# Shaping a nanobody against an Aliivibrio STAS domain

The binder covers a mostly helical surface of a STAS domain-containing protein from Aliivibrio, where exposed leucines and valines lie among polar and charged side chains.

Target sequence: MPVMDLCEAKADEIQFNGALDRETVPNIWNKLTKWKPNTTQVKVDLAHVNRIDSAGLVLLLHLIEHAKSKNCHIMLTFVPNQLITLIELSNVESLFADHLNNAKVE

Starting nanobody (VHH): QVQLQESGGGLVQAGGSLRLSCAASGTSIRIPLGGWYRQAPGKEREFVATISSSGFPYYADSVKGRFTISRDNAKNTVYLQMNSLKPEDTAVYYCAVLTDSGTPERYWGQGTQVTVSS

Residues are numbered sequentially along each chain, not by an antibody scheme. Every structure and every effect on binding described here comes from computation, not experiment.

Initially, the binder's CDR2 lies along the target helix spanning Ser54 to Glu65, while CDR3 and nearby framework residues meet the target between Glu88 and Leu95. Each candidate is made from the running best and compared with it.

## 1. Leu33Ile and Tyr58Arg

The binder's Leu33, in CDR1, rests on target Ser54 and Ser90, and its Tyr58, in CDR2, lies against Leu61, His62 and Glu65. Our model estimates that Leu33Ile with Tyr58Arg greatly diminishes binding. No reliable pose emerges, and the loss cannot be assigned to either change alone.

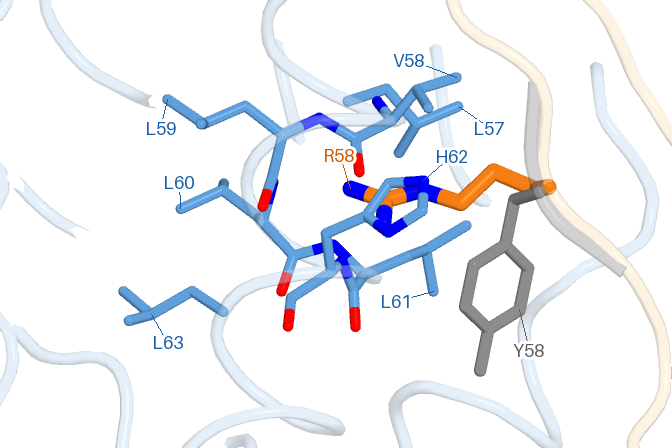
Tyr58Arg overlaid on the earlier pose near target Leu61 and His62, with the old side chain gray, the new one orange and the target blue. Dashes in these pictures mark polar contacts in a single prediction; a bond that most other predictions lack is treated as absent in the text.

## 2. Tyr58Lys

Tyr58Lys alone replaces the ring covering target Leu61, His62 and Glu65. This variant's predicted affinity is far lower than the running best's. Its placement is uncertain. Lysine could in principle pair with Glu65, but a flexible, charged chain may sit poorly beside Leu61.

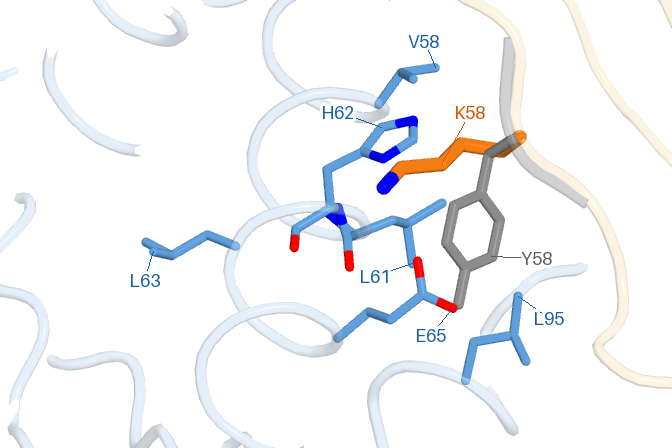
Tyr58Lys overlaid on the earlier pose near target Leu61, His62 and Glu65.

## 3. Thr50Gly and Ser53Asp

In CDR2, Thr50 grazes target Val58, and Ser53 grazes target Arg22 and Ser54. Relative to the running best, Thr50Gly with Ser53Asp weakens the predicted association. The model finds no dependable pose. Glycine might loosen the loop's base, but this candidate cannot separate the two changes.

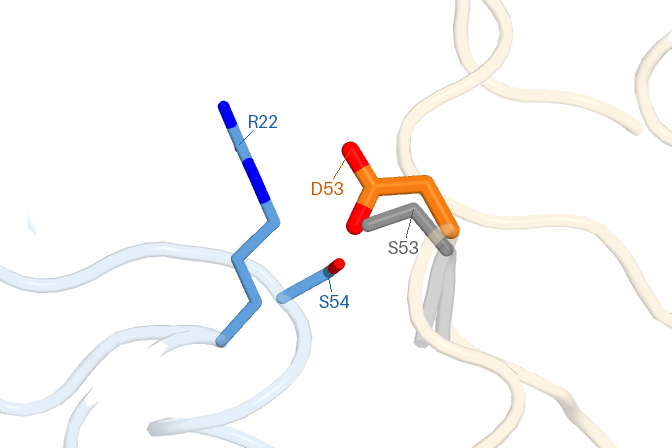
Ser53Asp with target Arg22 and Ser54.

## 4. Tyr58Leu

Here a branched aliphatic group replaces the ring lying on target Leu61, His62 and Glu65. Under Tyr58Leu, computed affinity moves sharply downward. With no trustworthy pose, we can infer only that hydrophobicity alone is not enough here.

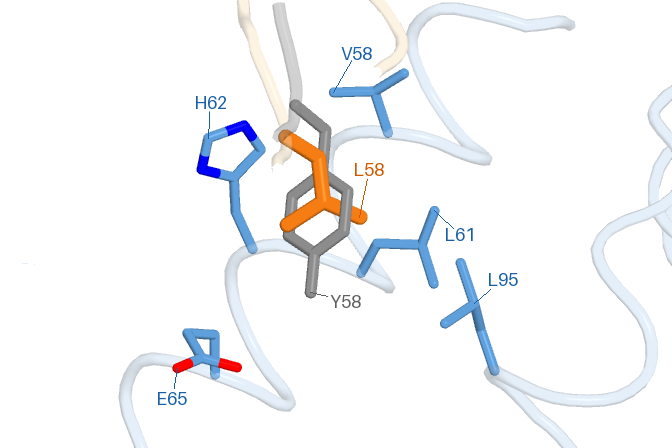
Tyr58Leu with target Leu61, His62 and Glu65.

## 5. Arg106Tyr

Arg106, in CDR3, hydrogen-bonds to target Asn91 and the backbone of Glu88, and leans on Leu89 and Asn91. Introduced into the binder, Arg106Tyr severely compromises predicted affinity. The complex has no convincing arrangement. Tyrosine probably cannot match arginine's reach and multiple hydrogen-bond donors.

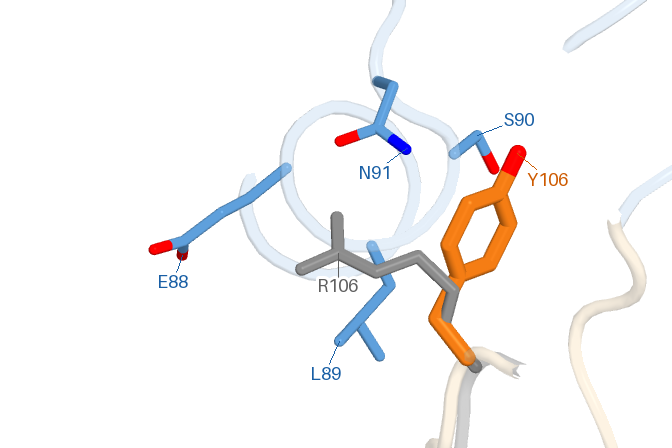
Arg106Tyr overlaid on the earlier pose near target Glu88, Leu89 and Asn91.

## 6. Pro104Asp

Pro104, also in CDR3, sits against target Leu89. For the Pro104Asp variant, binding is expected to deteriorate. The pose is unresolved, but a carboxylate is a poor partner for leucine, and losing proline may also relax the loop.

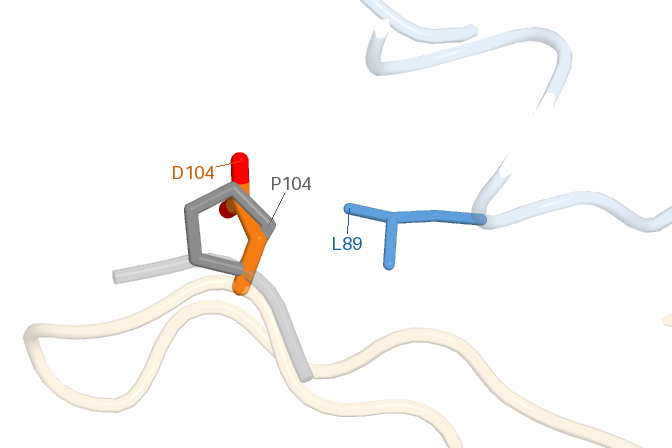
Pro104Asp with target Leu89.

## 7. Leu33Glu

Leu33Glu puts a charge where leucine touches target Ser54 and Ser90. Our model estimates that it diminishes binding substantially. No pose is well supported. Enclosing a carboxylate without a positive partner would plausibly be costly.

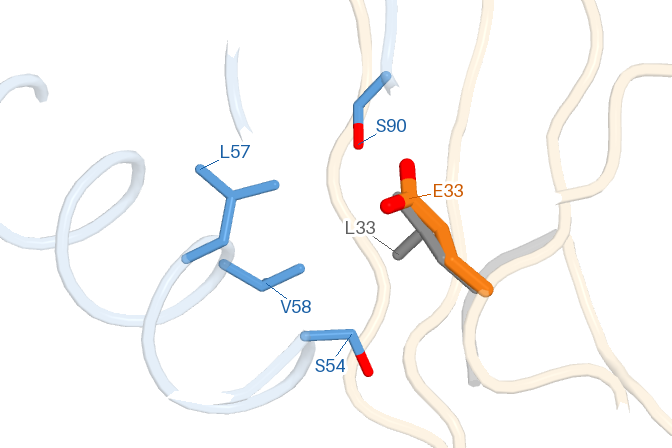
Leu33Glu overlaid on the earlier pose near target Ser54 and Ser90.

## 8. Ser53Asp

Ser53, which only brushes target Arg22 and Ser54, now changes by itself. The Ser53Asp variant has higher predicted affinity than the running best and takes its place. The aspartate forms a salt bridge with Arg22, the likely source of the gain. In hindsight, Thr50Gly probably drove the loss in candidate 3.

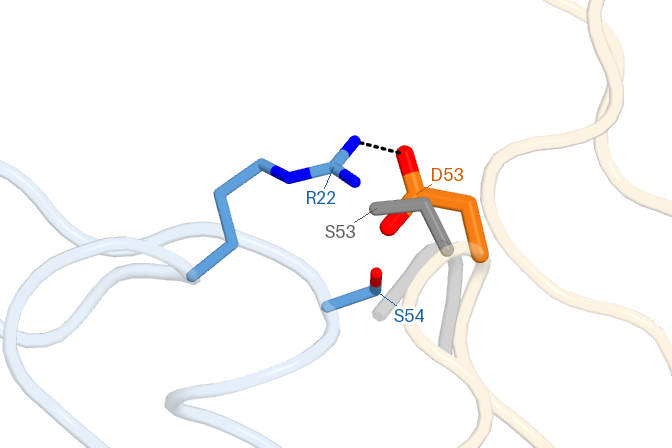
Ser53Asp with target Arg22 and Ser54.

## 9. Tyr58Ser

With Asp53 retained, Tyr58Ser removes the ring from target Leu61, His62 and Glu65. Relative to the running best, it strengthens the modelled association and is carried forward.

The binder shifts: Ser58 meets target Leu95, while the binder's Ser52 touches Val58 and hydrogen-bonds to His62. Its Phe56 loses Trp29 and Val58, and its Phe47 loses Val92. A small residue may permit a seating that arginine, lysine and leucine do not, although those were tried without Asp53.

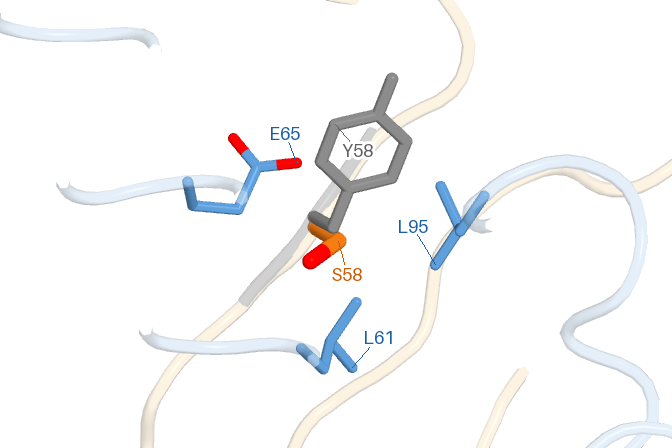
Tyr58Ser near target Leu61, Glu65 and Leu95, with the old binder overlaid on the new pose.

## 10. Arg30Glu and Ala96His

Arg30, in CDR1, lies against the like-charged target Arg22, while Ala96, in CDR3, scarcely reaches Asn91. Under Arg30Glu and Ala96His together, predicted affinity moves downward.

Glu30 makes only marginal contact with Arg22. His96 hydrogen-bonds to target Asn91 and the Leu89 backbone, and presses on Ser90 and Asn91. These seemingly favorable contacts do not explain the loss, and neither change is isolated.

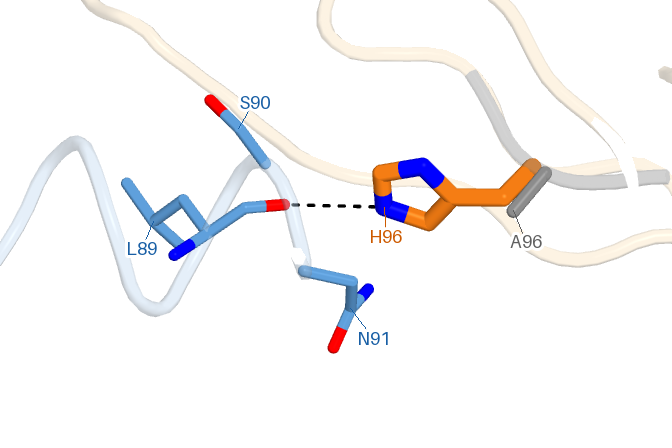
Ala96His with target Leu89, Ser90 and Asn91.

## 11. Ser58Phe

The binder's Ser58 currently touches target Leu95. Introduced here, Ser58Phe improves computed affinity, giving a new running best.

The pose shifts again, and Phe58 covers target Leu61, His62 and Glu65, as tyrosine did. The binder's Pro32 regains its backbone hydrogen bond to target Ser54, and Leu33 returns to Ser54 and Ser90. A flat ring seems to suit this seating, with no need for tyrosine's hydroxyl.

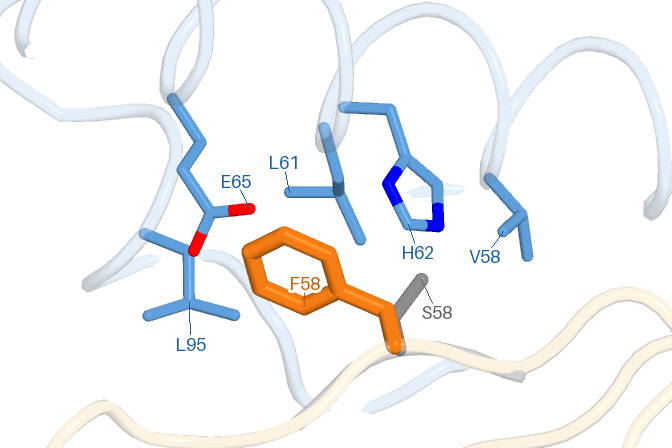
Ser58Phe near target Leu61, His62 and Glu65, with the old binder overlaid on the new pose.

## 12. Pro32Asp

Pro32, in CDR1, contacts target Ser54 through a backbone hydrogen bond. For the Pro32Asp variant, predicted binding persists about unchanged, so proline stays. Aspartate keeps that bond and adds another to Ser54, while the binder's Asp100 pairs with Arg22. The cost of shedding water, or Arg30's renewed approach to Arg22, may offset these additions.

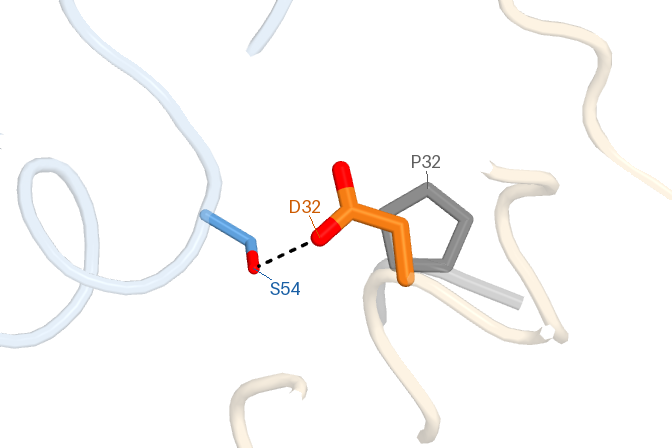
Pro32Asp with target Ser54.

## 13. Phe56Tyr

Phe56, in CDR2, nestles among target Val25, Trp29, Val58, Leu59 and His62. Our model estimates that Phe56Tyr markedly diminishes binding. Tyrosine retains only the Val25 contact, suggesting that this largely nonpolar pocket has neither room nor a partner for a hydroxyl.

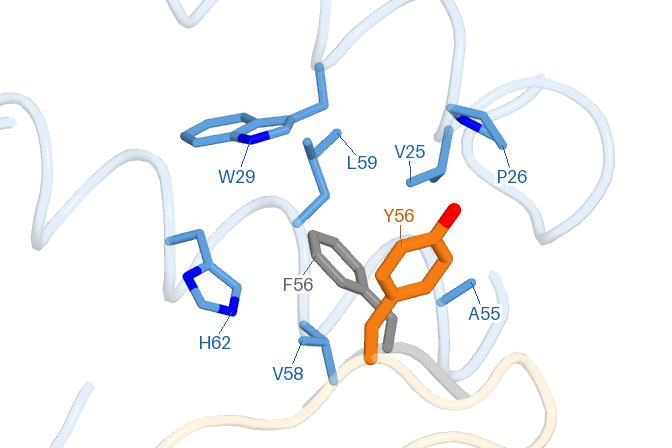
Phe56Tyr with target Val25, Trp29, Val58, Leu59 and His62.

## 14. Ser52Lys

The binder's Ser52, in CDR2, fits against target Ser54 and Ala55. Predicted affinity for Ser52Lys is much lower than for the running best. The binder cannot be placed with confidence, plausibly because lysine is too long for such a close approach to the helix.

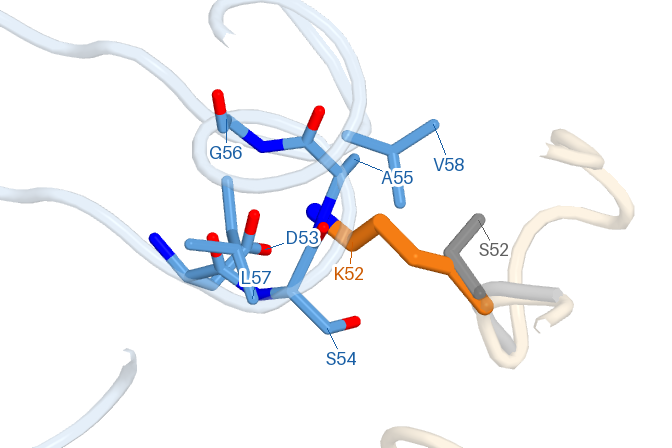
Ser52Lys overlaid on the earlier pose near target Ser54, Ala55 and Val58.

## 15. Ser52Gly

Ser52Gly removes the side chain touching target Ser54 and Ala55. Relative to the running best, it greatly weakens the computed association. Glycine makes no lasting contact, and the binder's Leu33 loses target Ser90. The position apparently needs a compact side chain to fill the gap or steady the loop.

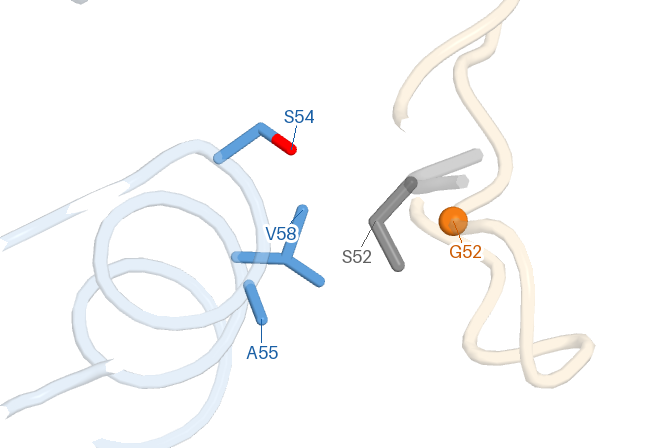
Ser52Gly with target Ser54, Ala55 and Val58.

## 16. Phe56Ser

Phe56Ser takes the ring out of the pocket formed by target Val25, Trp29, Val58, Leu59 and His62. Under this change, predicted affinity falls steeply. Serine merely skims Val58 and His62. Together with the tyrosine result, this suggests that the pocket needs a closely fitting nonpolar group.

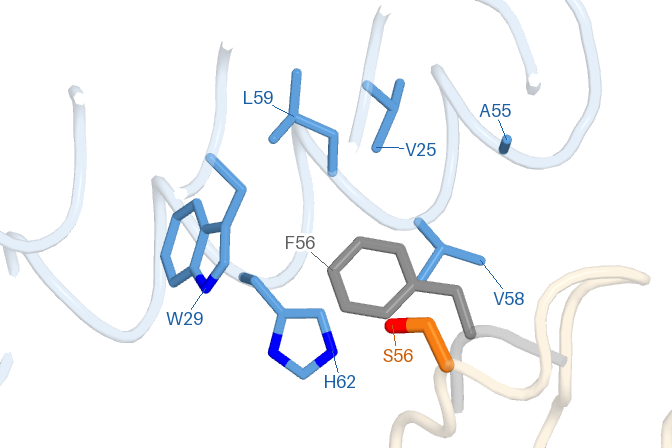
Phe56Ser with target Val25, Trp29, Val58, Leu59 and His62.

## 17. Pro57Phe

The backbone of Pro57, in CDR2, hydrogen-bonds to target His62. Introduced into the binder, Pro57Phe compromises modelled affinity. Phe57 finds no stable contact, and the pose shifts, breaking Pro32's bond to target Ser54 and moving Leu33 onto Val58. Proline probably helps shape the loop between the two aromatic residues.

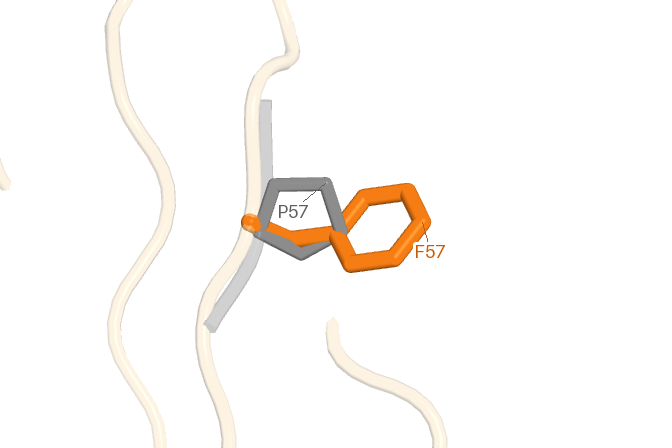
Pro57Phe with the old binder overlaid on the new pose and no target residue near enough to draw.

## 18. Ser28Ile and Ser52Thr

The binder's Ser28, in CDR1, has no consistent target contact, while its Ser52 touches target Ser54 and Ala55. For the variant with Ser28Ile and Ser52Thr, binding is expected to improve, and both changes are kept.

Ile28 stays clear of the target, and Thr52 now rests on Val58. Framework Asp61 gains a salt bridge with target Lys68, although Pro32's bond to Ser54 and Leu33's contact with Ser90 disappear. Threonine's methyl plausibly suits the valine, but neither change can be credited alone.

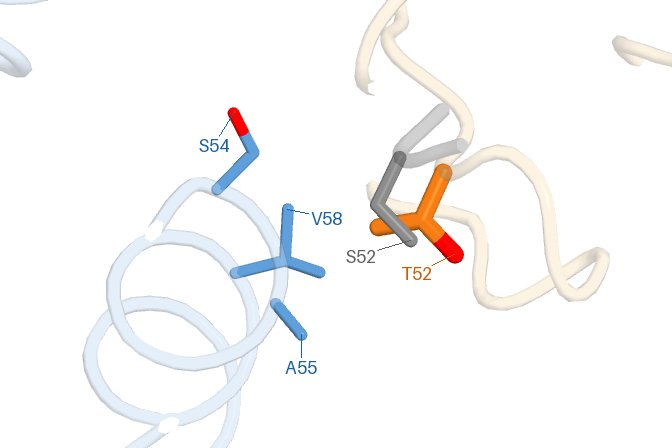
Ser52Thr with target Ser54, Ala55 and Val58.

## What this target wants from a binder

Candidate 18 is the best design overall, carrying Ser28Ile, Ser52Thr, Ser53Asp and Tyr58Phe. Its interface is confidently modelled, and its predicted binding is far stronger than the starting nanobody's.

Final sequence: QVQLQESGGGLVQAGGSLRLSCAASGTIIRIPLGGWYRQAPGKEREFVATITDSGFPFYADSVKGRFTISRDNAKNTVYLQMNSLKPEDTAVYYCAVLTDSGTPERYWGQGTQVTVSS

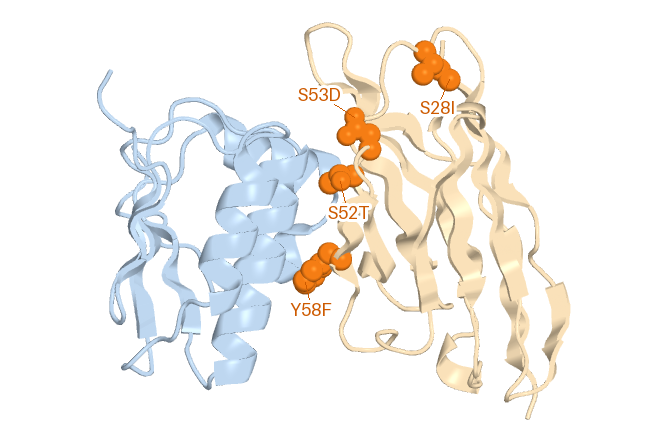
The final complex, with the target pale blue, the binder pale orange and side chains that differ from the start as orange spheres.

The predictions favor a CDR2 with phenylalanine at 56, filling the target's pocket around Val25, Trp29 and Leu59, and phenylalanine at 58, covering Leu61, His62 and Glu65. Serine is workable at 58 in a shifted pose. They also favor proline at 57, a compact serine or threonine at 52, and aspartate at 53 facing target Arg22.

Elsewhere, they favor keeping the binder's Leu33 by target Ser54, Pro104 against Leu89, and Arg106 bonding to the nearby backbone. Framework Tyr37, Phe47 and Trp108 meet the target from Ser90 to Leu95, and Lys64 pairs with Glu65, though none of these was varied.

The predictions disfavor acidic residues at binder positions 33 and 104, tyrosine or serine at 56, lysine or glycine at 52, phenylalanine at 57 and tyrosine at 106. Lysine and leucine at 58 also fare poorly, as probably do arginine there and glycine at 50. Extra hydrogen bonds alone do not ensure a predicted gain.